Side-chain edits to an antibody Fv modelled against a Streptosporangium cupin protein

The surface covered by this antibody Fv spans a helix near the target's N terminus, several strands bearing aromatic and charged side chains, and loops rich in aspartate and glutamate. The target is an (S)-ureidoglycine aminohydrolase cupin domain-containing protein from Streptosporangium. Every structure and effect on binding described here comes from computation, not experiment.

Target sequence: MPEILVPETADLARMVGAAGLFAVPAGDVRLSPDELDPAQILAGSPQTSSVELWSSPDGSQSRGIWEITPGTVTDVERDEIFVVLSGRATVEVEGGASIELVPGSVCLLAEGAKTTWIVHETLRKVYHSIS

Starting design: VH: QVQLQQSGPGLVKPSQTLSLTCTVAGGSVSELGYRWSWIRQPAGKGLEWIGRIFNLVNTVYNPSLKSRVTISVDTSKNQFSLRLSSVTAEDTAVYYCAREKGPQKFSRRLGLVWGKGTTVTVSS VL: AIRMTQSPSSLSASVGDRVTITCQASQDIRDKLNWYQQKPGKAPKLLIYVASKLQTGVPSRFSGSGFGTDFTFTISSLQPEDIATYYCQQYSGIVPTFGQGTKLEIK

The two are predicted to dock like this:
Amino acid sequence: MPEILVPETADLARMVGAAGLFAVPAGDVRLSPDELDPAQILAGSPQTSSVELWSSPDGSQSRGIWEITPGTVTDVERDEIFVVLSGRATVEVEGGASIELVPGSVCLLAEGAKTTWIVHETLRKVYHSIS
Amino acid sequence: QVQLQQSGPGLVKPSQTLSLTCTVAGGSVSELGYRWSWIRQPAGKGLEWIGRIFNLVNTVYNPSLKSRVTISVDTSKNQFSLRLSSVTAEDTAVYYCAREKGPQKFSRRLGLVWGKGTTVTVSS
Amino acid sequence: AIRMTQSPSSLSASVGDRVTITCQASQDIRDKLNWYQQKPGKAPKLLIYVASKLQTGVPSRFSGSGFGTDFTFTISSLQPEDIATYYCQQYSGIVPTFGQGTKLEIK
Repeated sequence: MPEILVPETADLARMVGAAGLFAVPAGDVRLSPDELDPAQILAGSPQTSSVELWSSPDGSQSRGIWEITPGTVTDVERDEIFVVLSGRATVEVEGGASIELVPGSVCLLAEGAKTTWIVHETLRKVYHSIS
Repeated sequence: QVQLQQSGPGLVKPSQTLSLTCTVAGGSVSELGYRWSWIRQPAGKGLEWIGRIFNLVNTVYNPSLKSRVTISVDTSKNQFSLRLSSVTAEDTAVYYCAREKGPQKFSRRLGLVWGKGTTVTVSS
Repeated sequence: AIRMTQSPSSLSASVGDRVTITCQASQDIRDKLNWYQQKPGKAPKLLIYVASKLQTGVPSRFSGSGFGTDFTFTISSLQPEDIATYYCQQYSGIVPTFGQGTKLEIK
């Protein structure tokens, strides 16, 4: 197996900023802590971390890696597609179905969907969102 | 907590280049996903966004200033800088540097930090 | 560039009053609007983001609403420490732009 191929922080930043071709093991990318809104926490002490790898010039679109630790949170969603790299969660949609997220899951979130995330194991995802 | 420490001359002569530097304390200018911005405010007037740099190399400038503006990063000194060429009295303002991390799922606006400002006067 | 028109340009009110400031964008910006408070000699401080969400550490008497082109900022019960100039700022376009500001004074 090859060594981990994550470039040095500055080198990766330059590759990402130039919007050129690059590849990185998504599970190995260092994420920065986010500030989770306490009003959205229903249970536990979940914490989120992320890195934006790409943003459209006007900032309306974003791509990156995101992570959340166990707990229960609510949200009003934006248009998004994501793939789960690791972890496990149950996502309930108000007035709709409940879905299970596991590694390899592909999920579409519609703008305005009211969700509850029950995070069972720290979940990491790669996403593209439109806001 | 990240803090932004501004430096640079407070007095610049017309036609010269204004150079301001913002040093990042408690964090790294190389950290992925942050936007490093310059904003200015002429005395008694509103705020004007000058430009920003994202991930060391991705720049966007206000078109009204684009021909005269360069924003750059020095990773060895953990700094980002503004150069504004060919200044006139109309460039007299307080200049702020700022850092921002874009909105994330479930998150408040994390990492929005402003420097304290540098008063720059353009005068002969 | 997206023009932001803020009203009123200045306002005097008494402690305890409800204060309302409006901001109008020259085109649809959805909810991509911030409200800042700026005290003399200080950098702007973010109060409200995404039109309506309160930044960490901001008192609950501050609120915002709106979507599209018309936005409102409210202080439900004015306090002496709220003397400042208030700015809206859009971030929908490539170049963020600010309203002209509203100078708030206590009678």

Numbering is sequential along each chain and follows no antibody scheme. Binder residues are marked heavy or light, and all others belong to the target. Each round edits the baseline, the best design so far.

Round 1 tests heavy N58Q in CDR-H2, where the asparagine rests against target Gly17 and hydrogen-bonds to its backbone. The model reports impaired binding, and the baseline stands. Glutamine instead reaches the Leu53 backbone and Trp54, while neighbouring binder residues lose contacts with Ala10, Ala13 and Val16. The longer side chain may draw the loop away from the target helix.

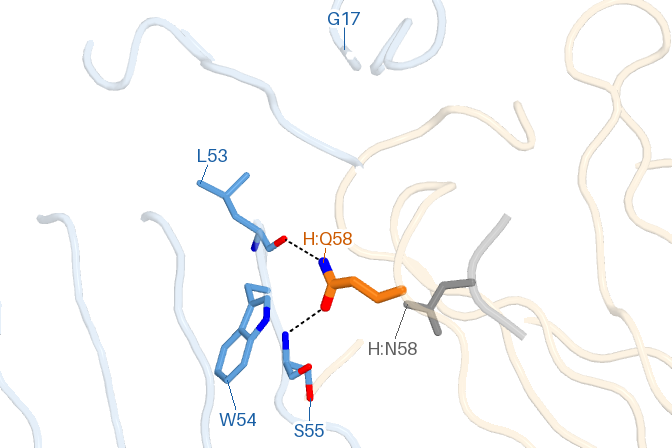
Heavy N58Q, with the old side chain in gray, the new one in orange, and target Gly17, Leu53 and Trp54 in blue. Only one of the repeated predictions is pictured each time, with dashes for its possible hydrogen bonds; the discussion ignores those that don't recur across predictions.

Round 2 makes heavy K105L in CDR-H3. The lysine touches target Trp66 and Trp117 and forms salt bridges with Asp75 and Glu77, but lies near the like-charged Lys125. This variant is predicted to bind more tightly and becomes the baseline. Leucine lies against Trp66 and Tyr127, and heavy Tyr34 and heavy Lys101 gain hydrogen bonds to Ser32. Nonpolar packing on these rings, with relief from repulsion, probably outweighs the lost salt bridges.

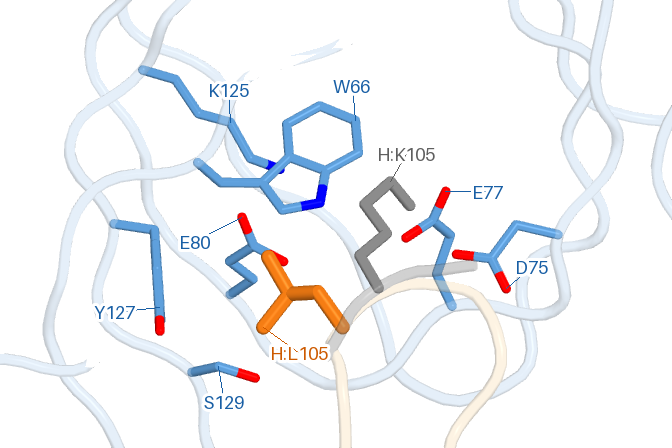
Heavy K105L with target Trp66, Asp75, Glu77, Lys125 and Tyr127.

Round 3 introduces heavy R109Y in CDR-H3. In the new baseline, the arginine lies along target Glu35 and Asp37, forming a salt bridge with the former. Upon this edit, the complex is predicted to form far less readily, so arginine stays. Tyrosine finds no stable contact, and the Fv shifts on the target. A rigid, neutral ring seems a poor match for this acidic stretch.

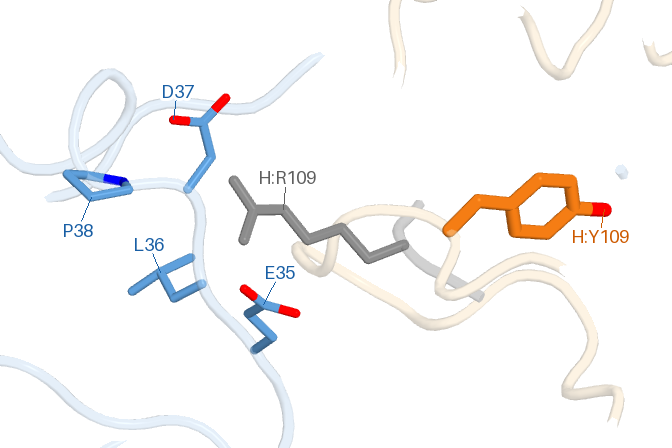
Heavy R109Y with target Glu35, Leu36 and Asp37.

Round 4 tries heavy R108W, also in CDR-H3. This arginine forms a salt bridge with target Asp75 and a hydrogen bond to the Val76 backbone, close to Arg78. Should the edit be adopted, the target is expected to be held much more weakly, and it is dropped. Tryptophan touches Gln40 and hydrogen-bonds to Asp75, but the binder changes position. Both lost charge and added bulk may contribute.

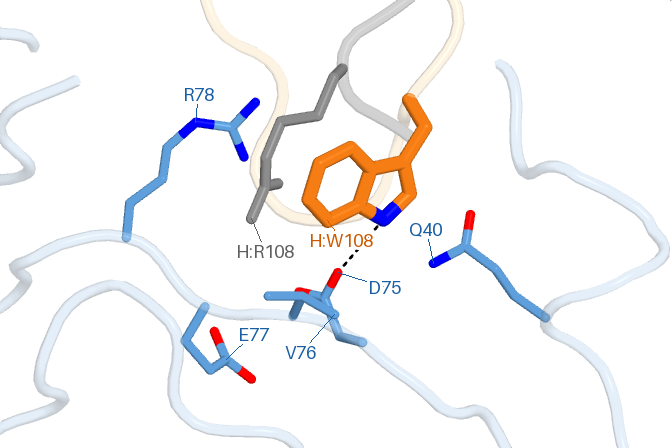
Heavy R108W with target Gln40, Asp75, Val76 and Arg78.

Round 5 replaces the same partner of Asp75 and Val76 through heavy R108Y. Computed binding is sharply down against the baseline, which is kept. Tyrosine preserves the hydrogen bond to Val76 but cannot form the salt bridge, suggesting that hydrogen bonding alone is insufficient here.

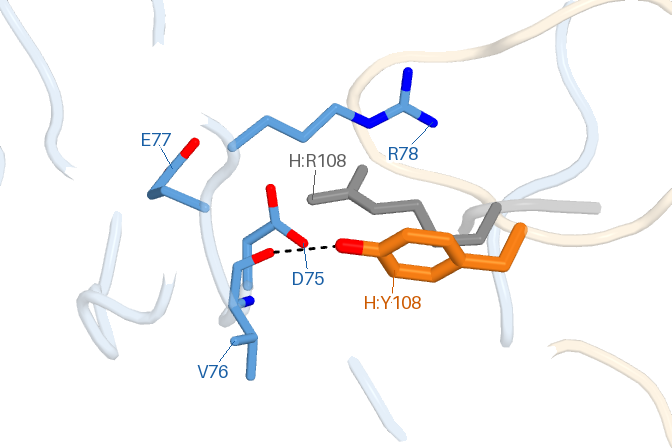
Heavy R108Y with target Asp75, Val76, Glu77 and Arg78.

Round 6 makes light G93D in CDR-L3, where the glycine only grazes target Asp58. Put simply, the modelled binder sticks about as well as before, and the edit is not carried forward. Aspartate also makes only marginal contact with Asp58, perhaps too little for the like charges to matter.

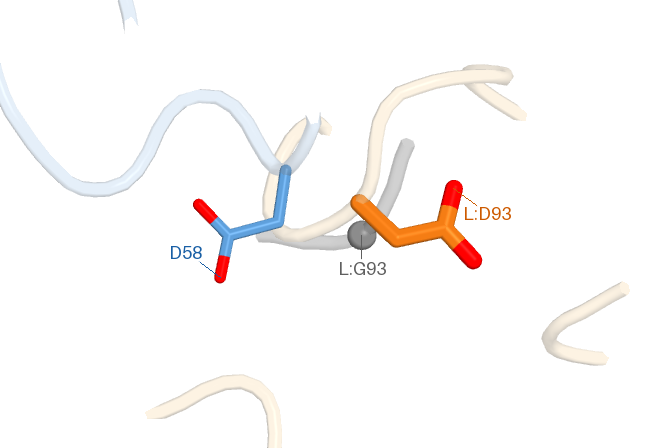
Light G93D with target Asp58.

Round 7 tests light R30L in CDR-L1. The arginine pairs with target Glu111 while sitting near Arg78. The model reports greatly impaired binding, leaving the baseline in place. Leucine scarcely reaches Glu111, and the salt bridges of heavy Arg108 and heavy Arg109 also disappear, as does the hydrogen bond from light Lys32 to the Ser131 backbone. The Glu111 pairing may help position both chains.

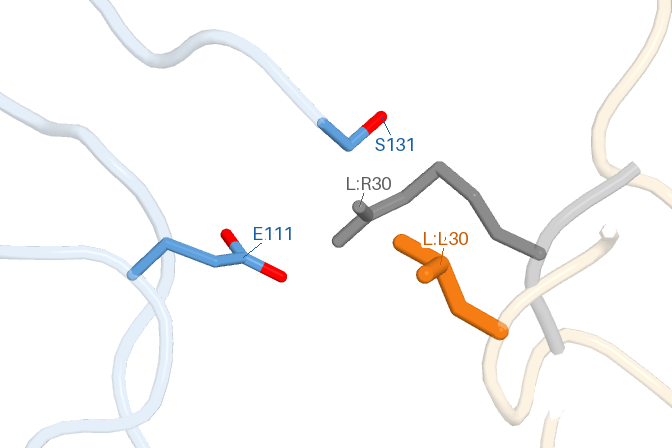
Light R30L with target Glu111 and Ser131.

Round 8 introduces light I94V in CDR-L3, where the isoleucine rests on target Pro57 and Asp58. This variant is predicted to bind about as tightly as the baseline, which keeps isoleucine. Valine touches the same residues, so the extra methyl group appears dispensable.

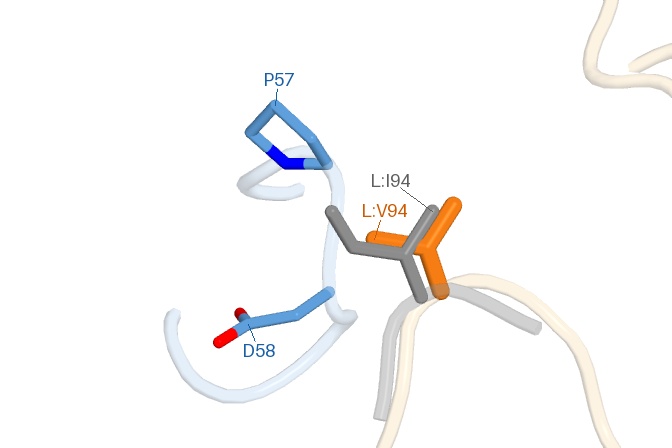
Light I94V with target Pro57 and Asp58.

Round 9 tries heavy V57I in CDR-H2. The valine sits against target Gly17 and Ala18 at the end of the helix. With this edit, the complex is expected to form less readily, and valine is retained. Isoleucine keeps those contacts, but heavy Tyr34 and heavy Lys101 lose hydrogen bonds to the loop containing Ser32 and Pro33. Extra bulk against this shallow surface may nudge the binder out of register.

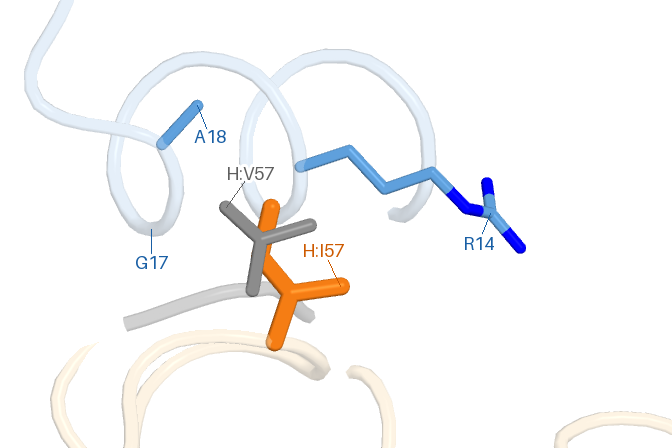
Heavy V57I with target Arg14, Gly17 and Ala18.

Round 10 makes heavy S107T in CDR-H3, where the serine hydrogen-bonds to the backbone of target Glu35. Should threonine be adopted, the model expects a weaker hold on the target, so serine stays. Threonine touches Leu36 and Asp37 but lacks that hydrogen bond, and light Lys32 loses its bond to the Ser131 backbone. The added methyl group probably turns the hydroxyl away from its partner.

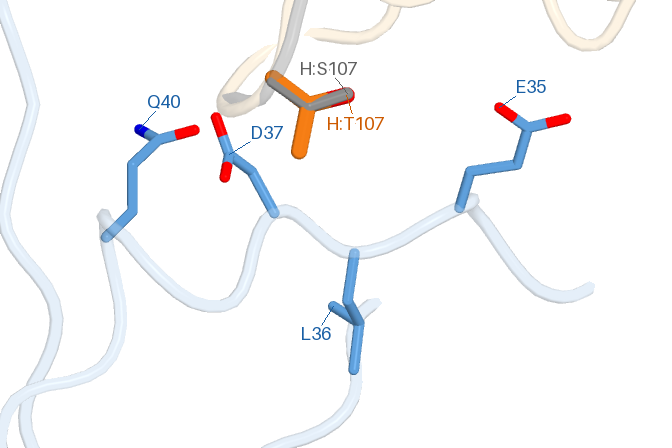
Heavy S107T with target Glu35, Leu36 and Asp37.

Round 11 returns with light G93S to the glycine that skims target Asp58. Predicted binding is far down against the baseline, and the edit is discarded. Serine hardly meets Asp58 either, yet heavy Arg108 and heavy Arg109 lose their salt bridges and heavy Arg35 loses its hydrogen bond to Ser55. Since aspartate is tolerated here, neither size nor the local contacts explain this result.

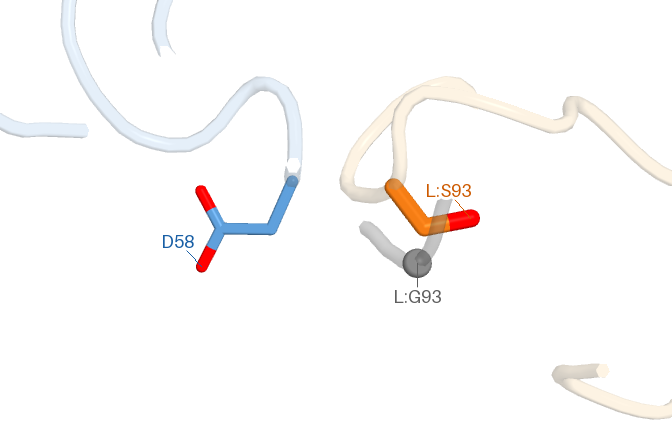
Light G93S with target Asp58.

Round 12 tests heavy L105P, replacing the CDR-H3 leucine that lies against target Trp66 and Tyr127. In plain terms, the modelled binder sticks much less tightly, and leucine remains. Proline still touches both rings and adds Lys125, but heavy Tyr34 and heavy Lys101 lose hydrogen bonds to Ser32, and the latter also releases the Ser50 backbone. Proline's constrained backbone may reshape the loop at the expense of these bonds.

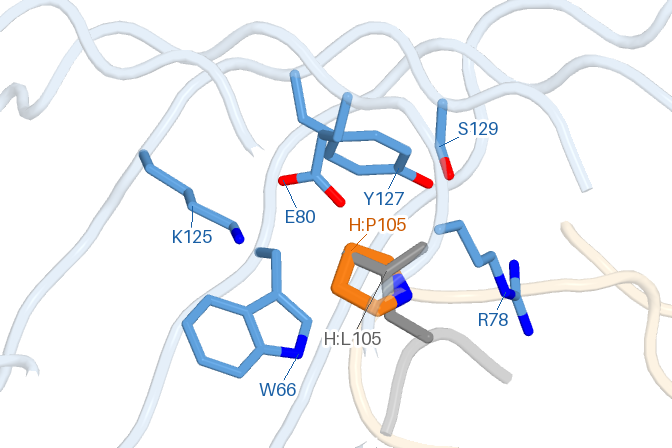
Heavy L105P with target Trp66, Lys125 and Tyr127.

Round 13 introduces heavy F106L in CDR-H3. The phenylalanine contacts target Leu36, Trp66, Val73, Thr74, Asp75 and Trp117, and its backbone hydrogen-bonds to Gln40. The model reports improved binding, and this variant becomes the baseline. Leucine keeps the backbone bond and touches a smaller patch comprising Gln40, Val73 and Asp75. Heavy Arg109 exchanges its Glu35 salt bridge for a hydrogen bond to the Leu36 backbone. A smaller side chain may let the loop settle more easily, although the contacts alone do not account for the gain.

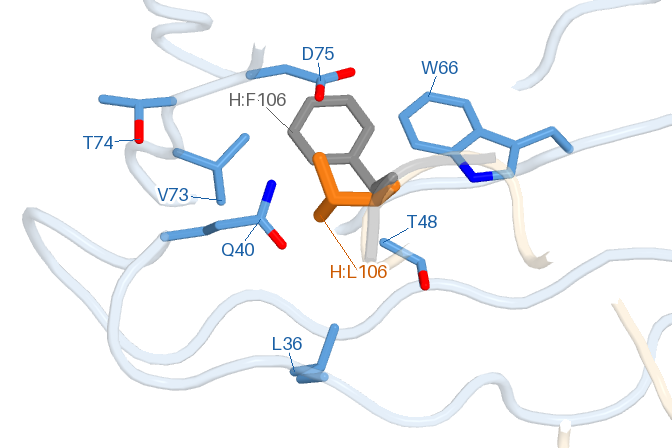
Heavy F106L with target Leu36, Gln40, Trp66, Val73 and Asp75.

Round 14 tries heavy R108E, reversing the charge of the arginine that pairs with target Asp75, bonds to the Val76 backbone and lies against Arg78. This variant is predicted to bind far less tightly than the baseline and is not kept. Glutamate forms a salt bridge with Arg78 but gives up Asp75 and Val76. As with tryptophan and tyrosine, the likely cost is the missing positive charge beside Asp75.

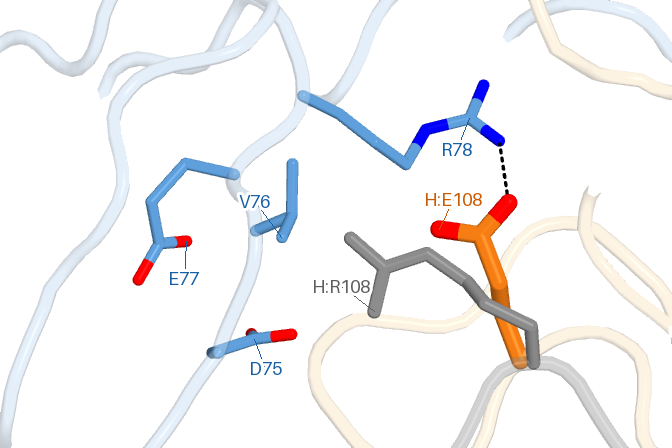
Heavy R108E with target Asp75, Val76 and Arg78.

The best design overall carries heavy K105L and heavy F106L. Its predicted binding is far better than that of the starting design, and its interface is modelled with confidence.

Final design: VH: QVQLQQSGPGLVKPSQTLSLTCTVAGGSVSELGYRWSWIRQPAGKGLEWIGRIFNLVNTVYNPSLKSRVTISVDTSKNQFSLRLSSVTAEDTAVYYCAREKGPQLLSRRLGLVWGKGTTVTVSS VL: AIRMTQSPSSLSASVGDRVTITCQASQDIRDKLNWYQQKPGKAPKLLIYVASKLQTGVPSRFSGSGFGTDFTFTISSLQPEDIATYYCQQYSGIVPTFGQGTKLEIK

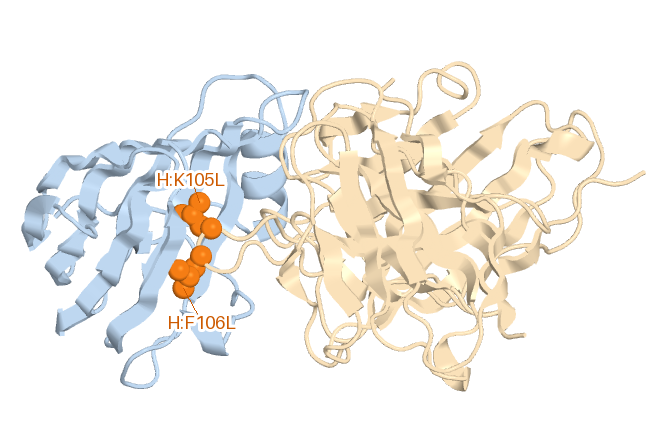
The final complex, with the target in pale blue, the binder in pale orange, and the side chains from heavy K105L and heavy F106L as orange spheres.

The predictions favor an interface centred on CDR-H3, with aliphatic side chains flanked by polar and positive ones. Leucine is preferred to lysine or proline at heavy 105, against target Trp66 and Tyr127, and to phenylalanine at heavy 106, beside Val73. Arginine is favored at heavy 108 for Asp75, at light 30 for Glu111, and at heavy 109 for the stretch from Glu35 to Asp37, where the salt bridge itself appears replaceable. Heavy 107 suits a small hydrogen-bonding serine, and heavy 57 a compact valine. Heavy Tyr34 and heavy Lys101 are not edited, but their bonds to Ser32 often vanish in poorer variants and seem worth preserving.

Light 94 accepts valine and light 93 accepts aspartate, neither with a predicted gain, whereas serine at light 93 is strongly disfavored. The predictions also argue against replacing the arginines named above, placing proline at heavy 105, or enlarging heavy 57, 58 or 107, where even one added carbon weakens modelled binding.